Researcher: The target is a bacterial DUF6883 domain-containing protein.

Target sequence: MEKAKVFQSALGFNQSNVDELIKKNQQGVCENPATPGKCDEHGQRYTVDIPMTGPIGQTATVRTGWIIDSGQSIPRLATTYVL

Starting minibinder: QKFEEIKAKYKKLSPEALEYLAKLYEDADEEDEEEISDVLSDLTKNSGEEGKKFIFEYLKNNEDNFDFVAFVLSTFAFLDDDFAFFFLFFLLNQ

Folding the sequences together gives this model.
């Protein structure tokens, strides 16, 4: 099974409430630990797992992957998916 | 390499660039997602305020492709807090 990119089916997000998903990601990144990952010539990576409750009460952990590109200081979101 | 060519070809956000990246995202593994995120970041930084309208137009015209939409919006939410609020207000006021 490919990794879940199904925010709609697992958590009930859609275009009418996608703002809630974005806010939960923004808050979750600030409230959950960042685990260092692979560091290579492209940069230092981090994972932040965010326990999330969707609009209809379903719960899942959303894994967000981040990279601080070499020479940069601001992490950018590299991947996001439901576990 | 194809991702450097995409950056050079499009340089800025456009409907064409977003459609192409959406196709790449469909079959992307984690390495490709990371590269697609890098391209999106670069195109956004080069496009300024006027480029943001193409993202809103793409989202409006591609509601059924929610996973890519969520990826794009999540990517941009952390590039620019004002941009994230702008996306949210635009989507809410449709």
């Amino acid at each position: 099974m490919e990794k879940a990119k199904v925010f709609q089916s697992a958590l009930g997000f859609n275009q009418s409430n996608v703002d809630e998903l974005i806010k939960k990601n923004q808050q979750g990144v600030c409230e959950n630990p960042a685990t260092p990952g692979k560091c290579d010539e492209h940069g230092q990576r981090y994972t932040v797992d965010i326990p999330m409750t969707g609009p209809i009460g379903q719960t899942a952990t959303v894994r967000t992957g981040w990279i601080i590109d070499s020479g940069q200081s601001i992490p950018r979101l590299a991947t996001t998916y439901v576990l | 390499q194809k991702f450097e060519e995409i950056k050079a070809k499009y340089k800025k956000l456009s409907p064409e660039a977003l459609e192409y990246l959406a196709k790449l995202y469909e079959d992307a593994d984690e390495e490709d997602e990371e590269e697609i995120s890098d391209v999106l970041s670069d195109l956004t930084k080069n496009s300024g305020e006027e480029g943001k309208k193409f993202i809103f137009e793409y989202l409006k015209n591609n509601e059924d492709n929610f996973d890519f939409v969520a990826f794009v919006l999540s990517t941009f939410a952390f590039l620019d807090d004002d941009f994230a609020f702008f996306f949210l207000f635009f989507l809410l006021n449709q």

Modeller: All structures and binding outcomes here are computed from modelled complexes, not measured.

Researcher: Characterise the binding outcome of E34H in the binder.

Modeller: Impaired binding is predicted. E34, in helix 3, forms a salt bridge with target R45 and a backbone hydrogen bond to target R76. Histidine packs against the target's R45, A78 and T79 but makes neither bond. Binder E31 picks up a bridge to R45, apparently without compensating.

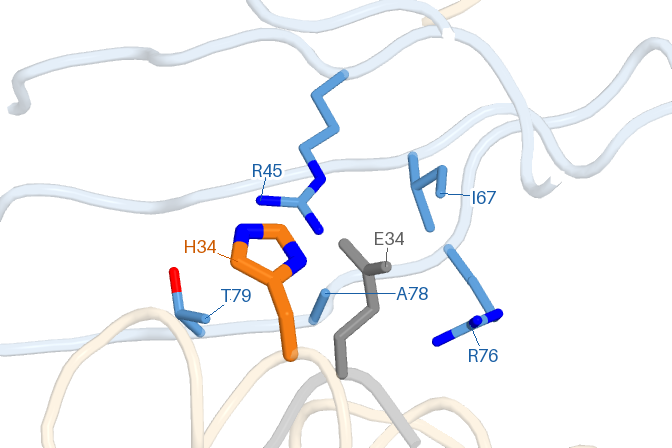
E34H near target R45, R76, A78 and T79, with the old side chain gray, the new one orange and target residues blue. Only one of the repeated predictions is pictured each time, with dashes for its possible hydrogen bonds; the discussion ignores those that don't recur across predictions.

Researcher: Does the binder bind better with A70E?

Modeller: No, far worse in prediction. A70, in helix 5, grazes target F7 and L21, and glutamate leaves no reliable pose. A larger, charged side chain probably cannot fit this hydrophobic spot.

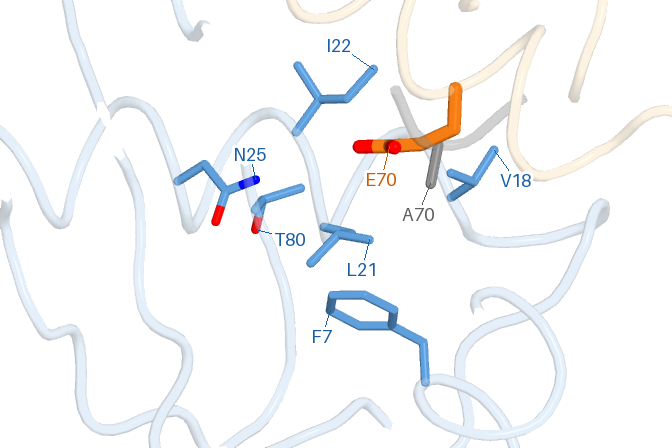
A70E beside target F7, V18 and L21.

Researcher: Does E34N give better affinity than the incumbent has?

Modeller: No, much poorer predicted affinity, with no dependable pose. Asparagine is shorter than glutamate and cannot form the salt bridge to target R45. Together with histidine's result, that suggests the negative charge matters.

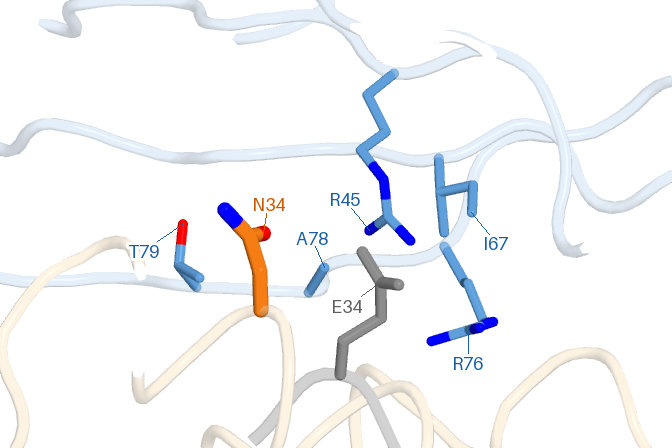
E34N near target R45 and R76.

Researcher: Does F66A make the binder stick better?

Modeller: No, it makes predicted binding far worse. The ring of F66, in helix 5, lies against the target's F7, F13, N14, V18 and L21. With alanine the complex becomes uncertain, presumably because a methyl group cannot cover that largely hydrophobic patch.

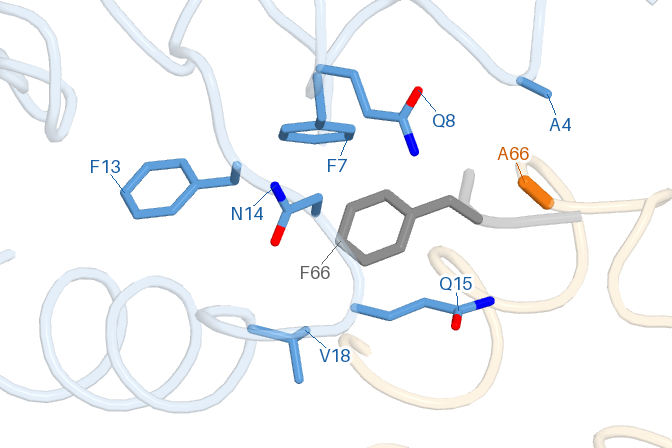
F66A among target F7, F13, N14 and V18.

Researcher: Does binding get worse or better with E30Q?

Modeller: Worse, by the prediction. E30, in helix 3, only brushes target K3, T79 and Y81. Glutamine settles against the latter two, but the binder shifts and its E34 loses the backbone hydrogen bond to target R76. Removing a charge near K3 may contribute.

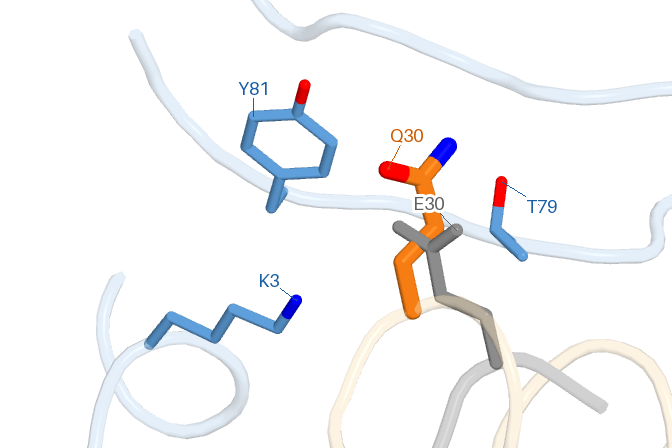
E30Q near target K3, T79 and Y81.

Researcher: Does A84H reduce the binder's hold on the target?

Modeller: Yes, the predicted hold is greatly reduced. A84, in helix 6, has no lasting target contact, yet histidine leaves no trustworthy pose. The contacts do not explain this.

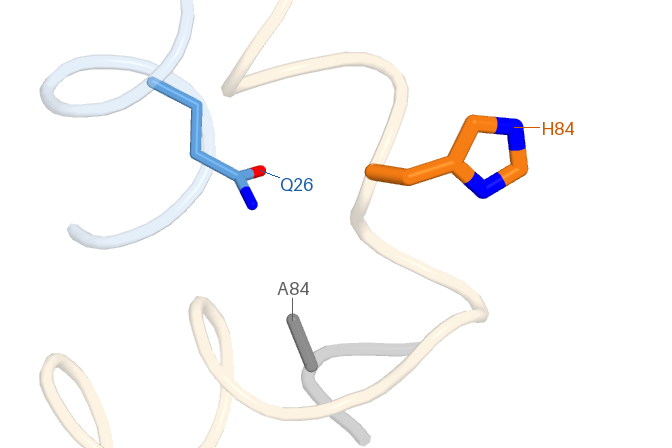
A84H laid onto the earlier design's pose, near target Q26.

Researcher: What is the binding outcome of L79N?

Modeller: Improved binding is predicted, so this becomes the incumbent. Neither side chain at this helix 5 position keeps contact with the target. Elsewhere, binder A77 gains a backbone hydrogen bond to target Q26, while binder F83 and L88 meet target C30 and P75, respectively. The effect looks indirect, perhaps through how helices 5 and 6 sit.

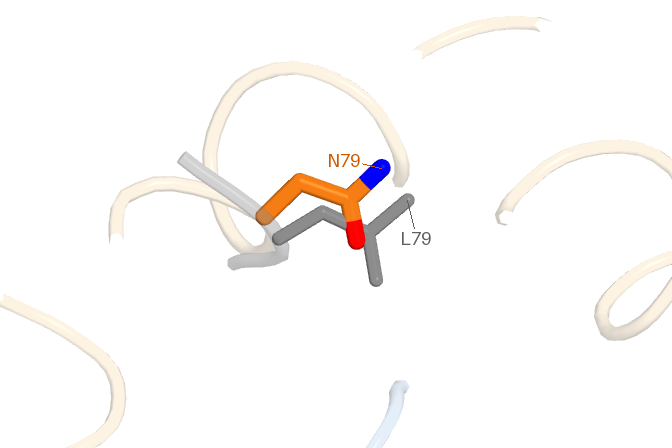
L79N, with no target residue close enough to be drawn.

Researcher: With L79N carried forward, does L59I give better binding?

Modeller: No, far worse in the model. L59, in helix 4, rests against target Q15. Isoleucine keeps that contact and adds a backbone hydrogen bond, but binder F66 and D67 lose their backbone bonds to target A4. Branching close to the backbone may disturb the approach to helix 5.

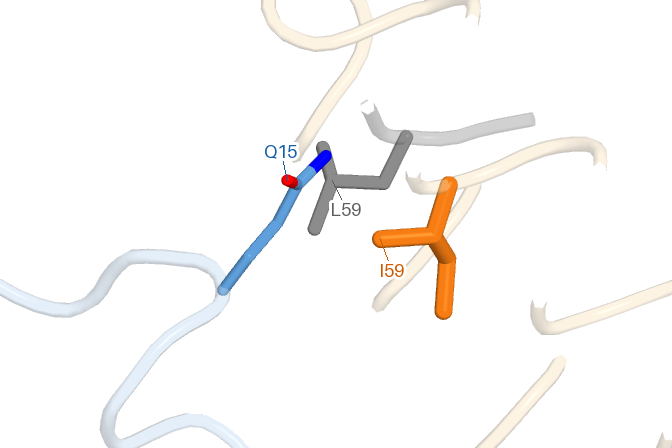
L59I beside target Q15.

Researcher: Does D67F give better affinity than the incumbent has?

Modeller: No, much poorer predicted affinity. D67, in helix 5, hydrogen-bonds to the backbone of target V6 and F7, and pairs backbone to backbone with target A4. Phenylalanine lies against the target's K3, A4 and F7 without those bonds, and binder D64 loses its salt bridge to target K5. Aspartate probably caps the start of this target helix, which a phenyl ring cannot do.

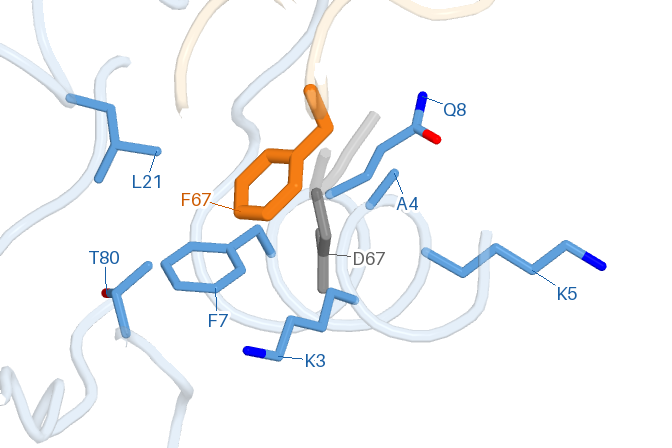
D67F near target K3, A4, K5 and F7.

Researcher: Does T75I make the binder stick better?

Modeller: Yes, it improves predicted binding and joins L79N in the incumbent. Both side chains at this helix 5 position just skim target L77. Binder E33 gains a hydrogen bond to target T79, while binder A77 loses its bond to target Q26. Isoleucine may suit the nonpolar neighbour better, though the contacts offer no clear explanation.

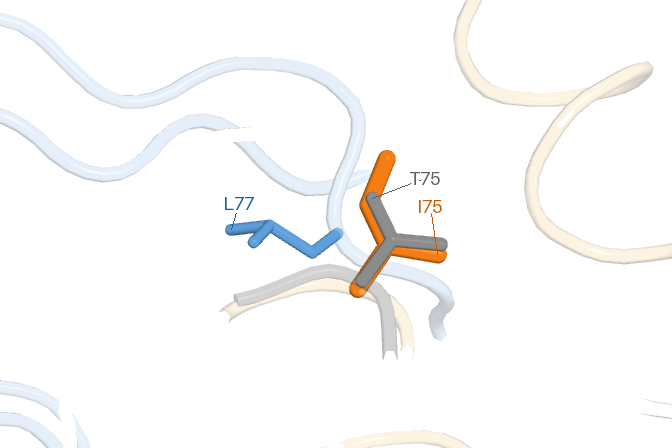
T75I beside target L77.

Researcher: Is binding worse or better with E35D?

Modeller: Most likely neither, so the incumbent stays. E35, in helix 3, only brushes target H42. The shorter aspartate keeps the charge and gives up that marginal contact at no evident cost.

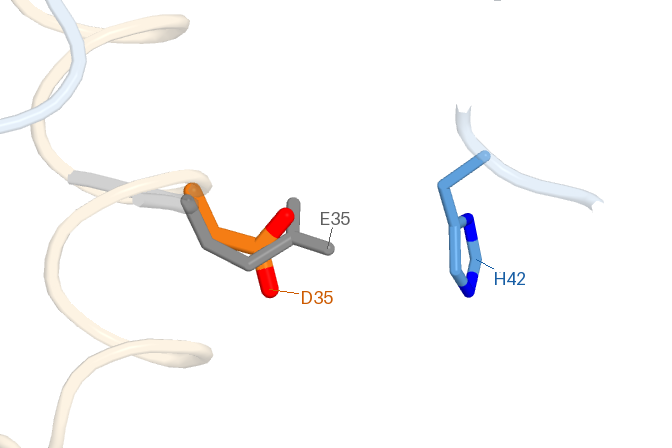
E35D near target H42.

Researcher: Does E63P weaken the hold?

Modeller: No, the predicted hold is about the same. This loop residue grazes target Q15 as glutamate and target Q8 as proline. The loop seems to tolerate both a stiffer backbone and the loss of charge.

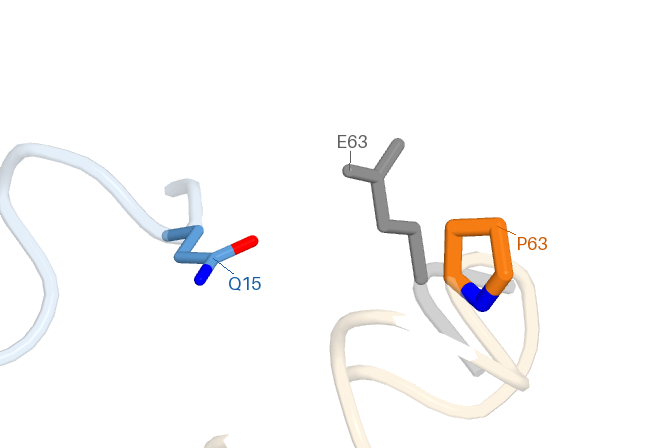
E63P near target Q15.

Researcher: Characterise the outcome of F85D.

Modeller: Essentially unchanged binding is predicted. F85, in helix 6, sits against target C30, whereas aspartate just reaches target I74. Binder A77 regains its backbone bond to target Q26 and binder L88 meets target S73, which may offset the lost ring.

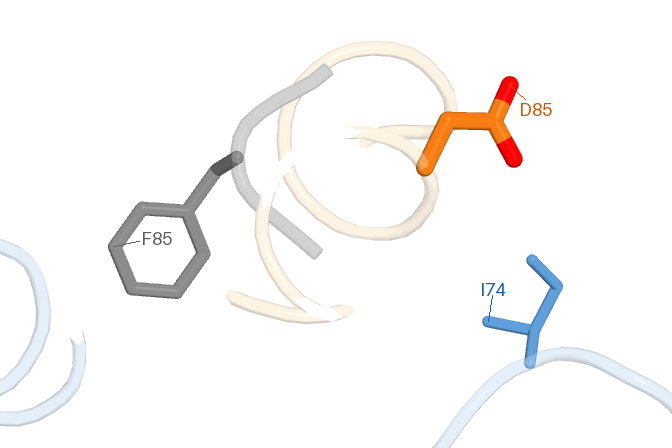
F85D near target I74, with the old binder laid onto the new pose.

Researcher: Does the binder bind better with L88R?

Modeller: No, worse in prediction. L88, in helix 6, has no persistent target contact in the incumbent. Arginine hydrogen-bonds to the backbone of target S73 and lies along I74 and P75. However, binder E33, D64 and F66 lose their bonds to target T79, K5 and A4, respectively. The local gain seems to cost more elsewhere.

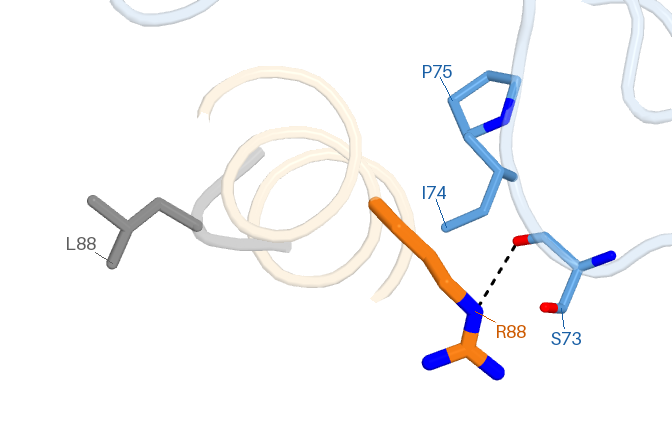
L88R near target S73, I74 and P75, with the old binder laid onto the new pose.

Researcher: Does L59D give better affinity than the incumbent has?

Modeller: No, about equal predicted affinity. Aspartate rests against target Q15 as leucine does. Binder A77 gains its bond to target Q26, while binder E33 loses its bond to target T79. Given isoleucine's result, shape may matter more here than hydrophobicity, since neither leucine nor aspartate branches at the beta carbon.

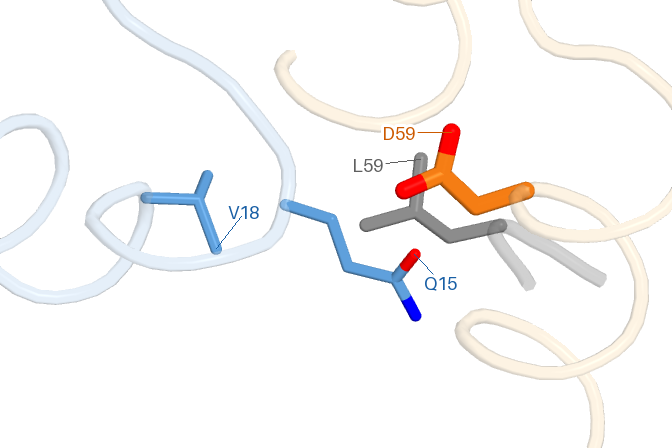
L59D near target Q15 and V18.

Researcher: Does F78A make the binder stick better?

Modeller: No, it makes predicted binding far worse. F78, in helix 5, nestles among the target's N25, Q26, V29, W66 and L77, and alanine reaches only W66 and L77. The binder shifts, and its E33, E34 and S37 lose hydrogen bonds to target T79 or R76. The ring probably anchors the pose by filling this site.

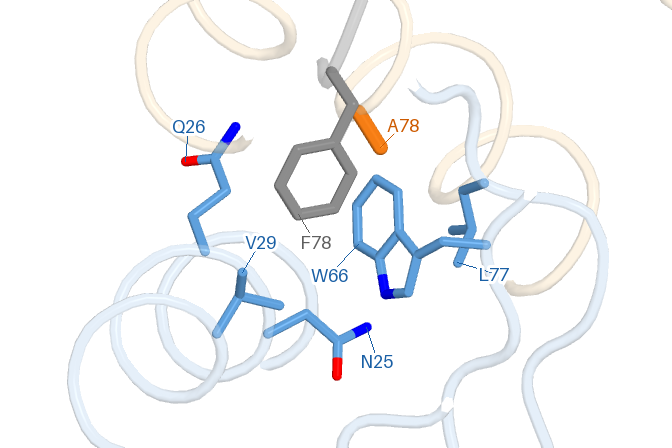
F78A among target N25, Q26, V29, W66 and L77.

Researcher: Does binding get worse or better with N93Y?

Modeller: Neither, by the prediction. N93, near the end of helix 6, grazes target A34, and tyrosine finds no stable contact. An aromatic ring apparently adds little without a surface to rest on.

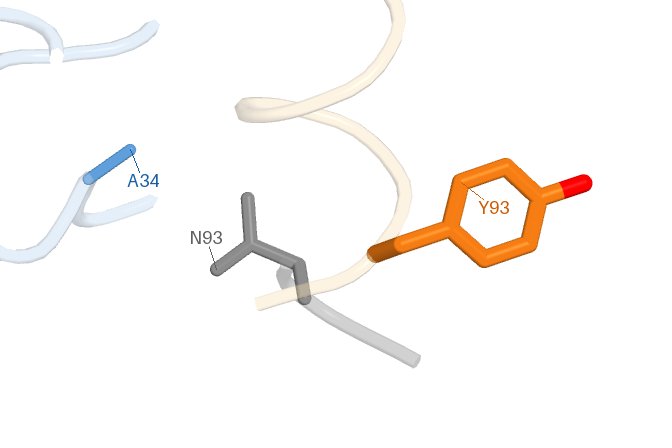
N93Y near target A34.

Researcher: Does K60Q reduce the hold?

Modeller: No, the predicted hold is essentially unaffected. Lysine and glutamine at this helix 4 position both merely skim target Q15, so the charge seems dispensable.

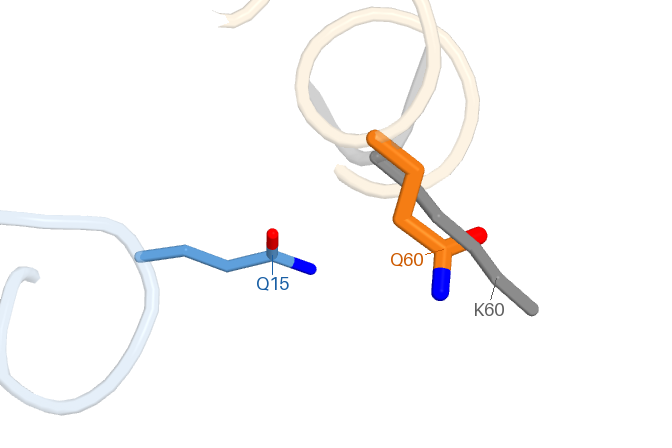
K60Q near target Q15.

Researcher: Which design is best overall?

Modeller: The one carrying T75I and L79N. It is predicted to bind far better than the starting design, with a confidently modelled interface.

Final sequence: QKFEEIKAKYKKLSPEALEYLAKLYEDADEEDEEEISDVLSDLTKNSGEEGKKFIFEYLKNNEDNFDFVAFVLSIFAFNDDDFAFFFLFFLLNQ

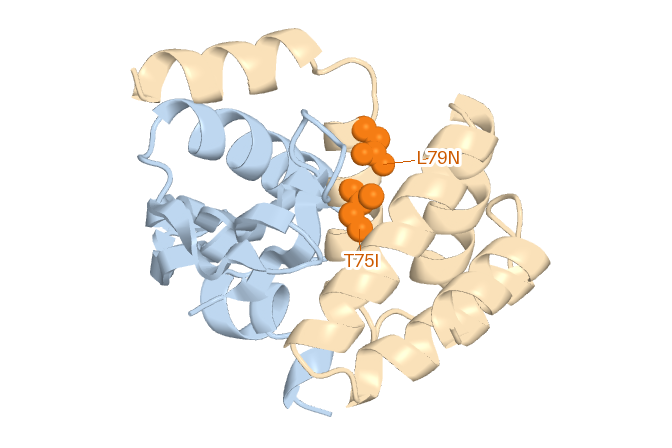
The whole final complex, with the target pale blue, the binder pale orange and the side chains that differ from the start as orange spheres.

Researcher: What does this target want from a binder?

Modeller: The predictions favor an interface built around helix 5. Binder positions 66 and 78 want large hydrophobic side chains, with phenylalanine covering the target's F7, F13 and V18 from the first, and its V29, W66 and L77 from the second. Between them, they favor a small residue at 70 and aspartate at 67 to hydrogen-bond with the target backbone. In helix 3, they favor glutamate at 34, paired with target R45, and at 30.

Isoleucine at binder position 75 and asparagine at 79 are favored despite little direct contact, while 35, 60, 63, 85 and 93 tolerate the substitutions tried. The predictions argue against shrinking the aromatic anchors, replacing the acidic residues at 30, 34 and 67, or introducing glutamate at 70, isoleucine at 59, histidine at 84 or arginine at 88. They favor keeping the established hydrogen bonds to target A4 and R76 over adding new contacts at their expense.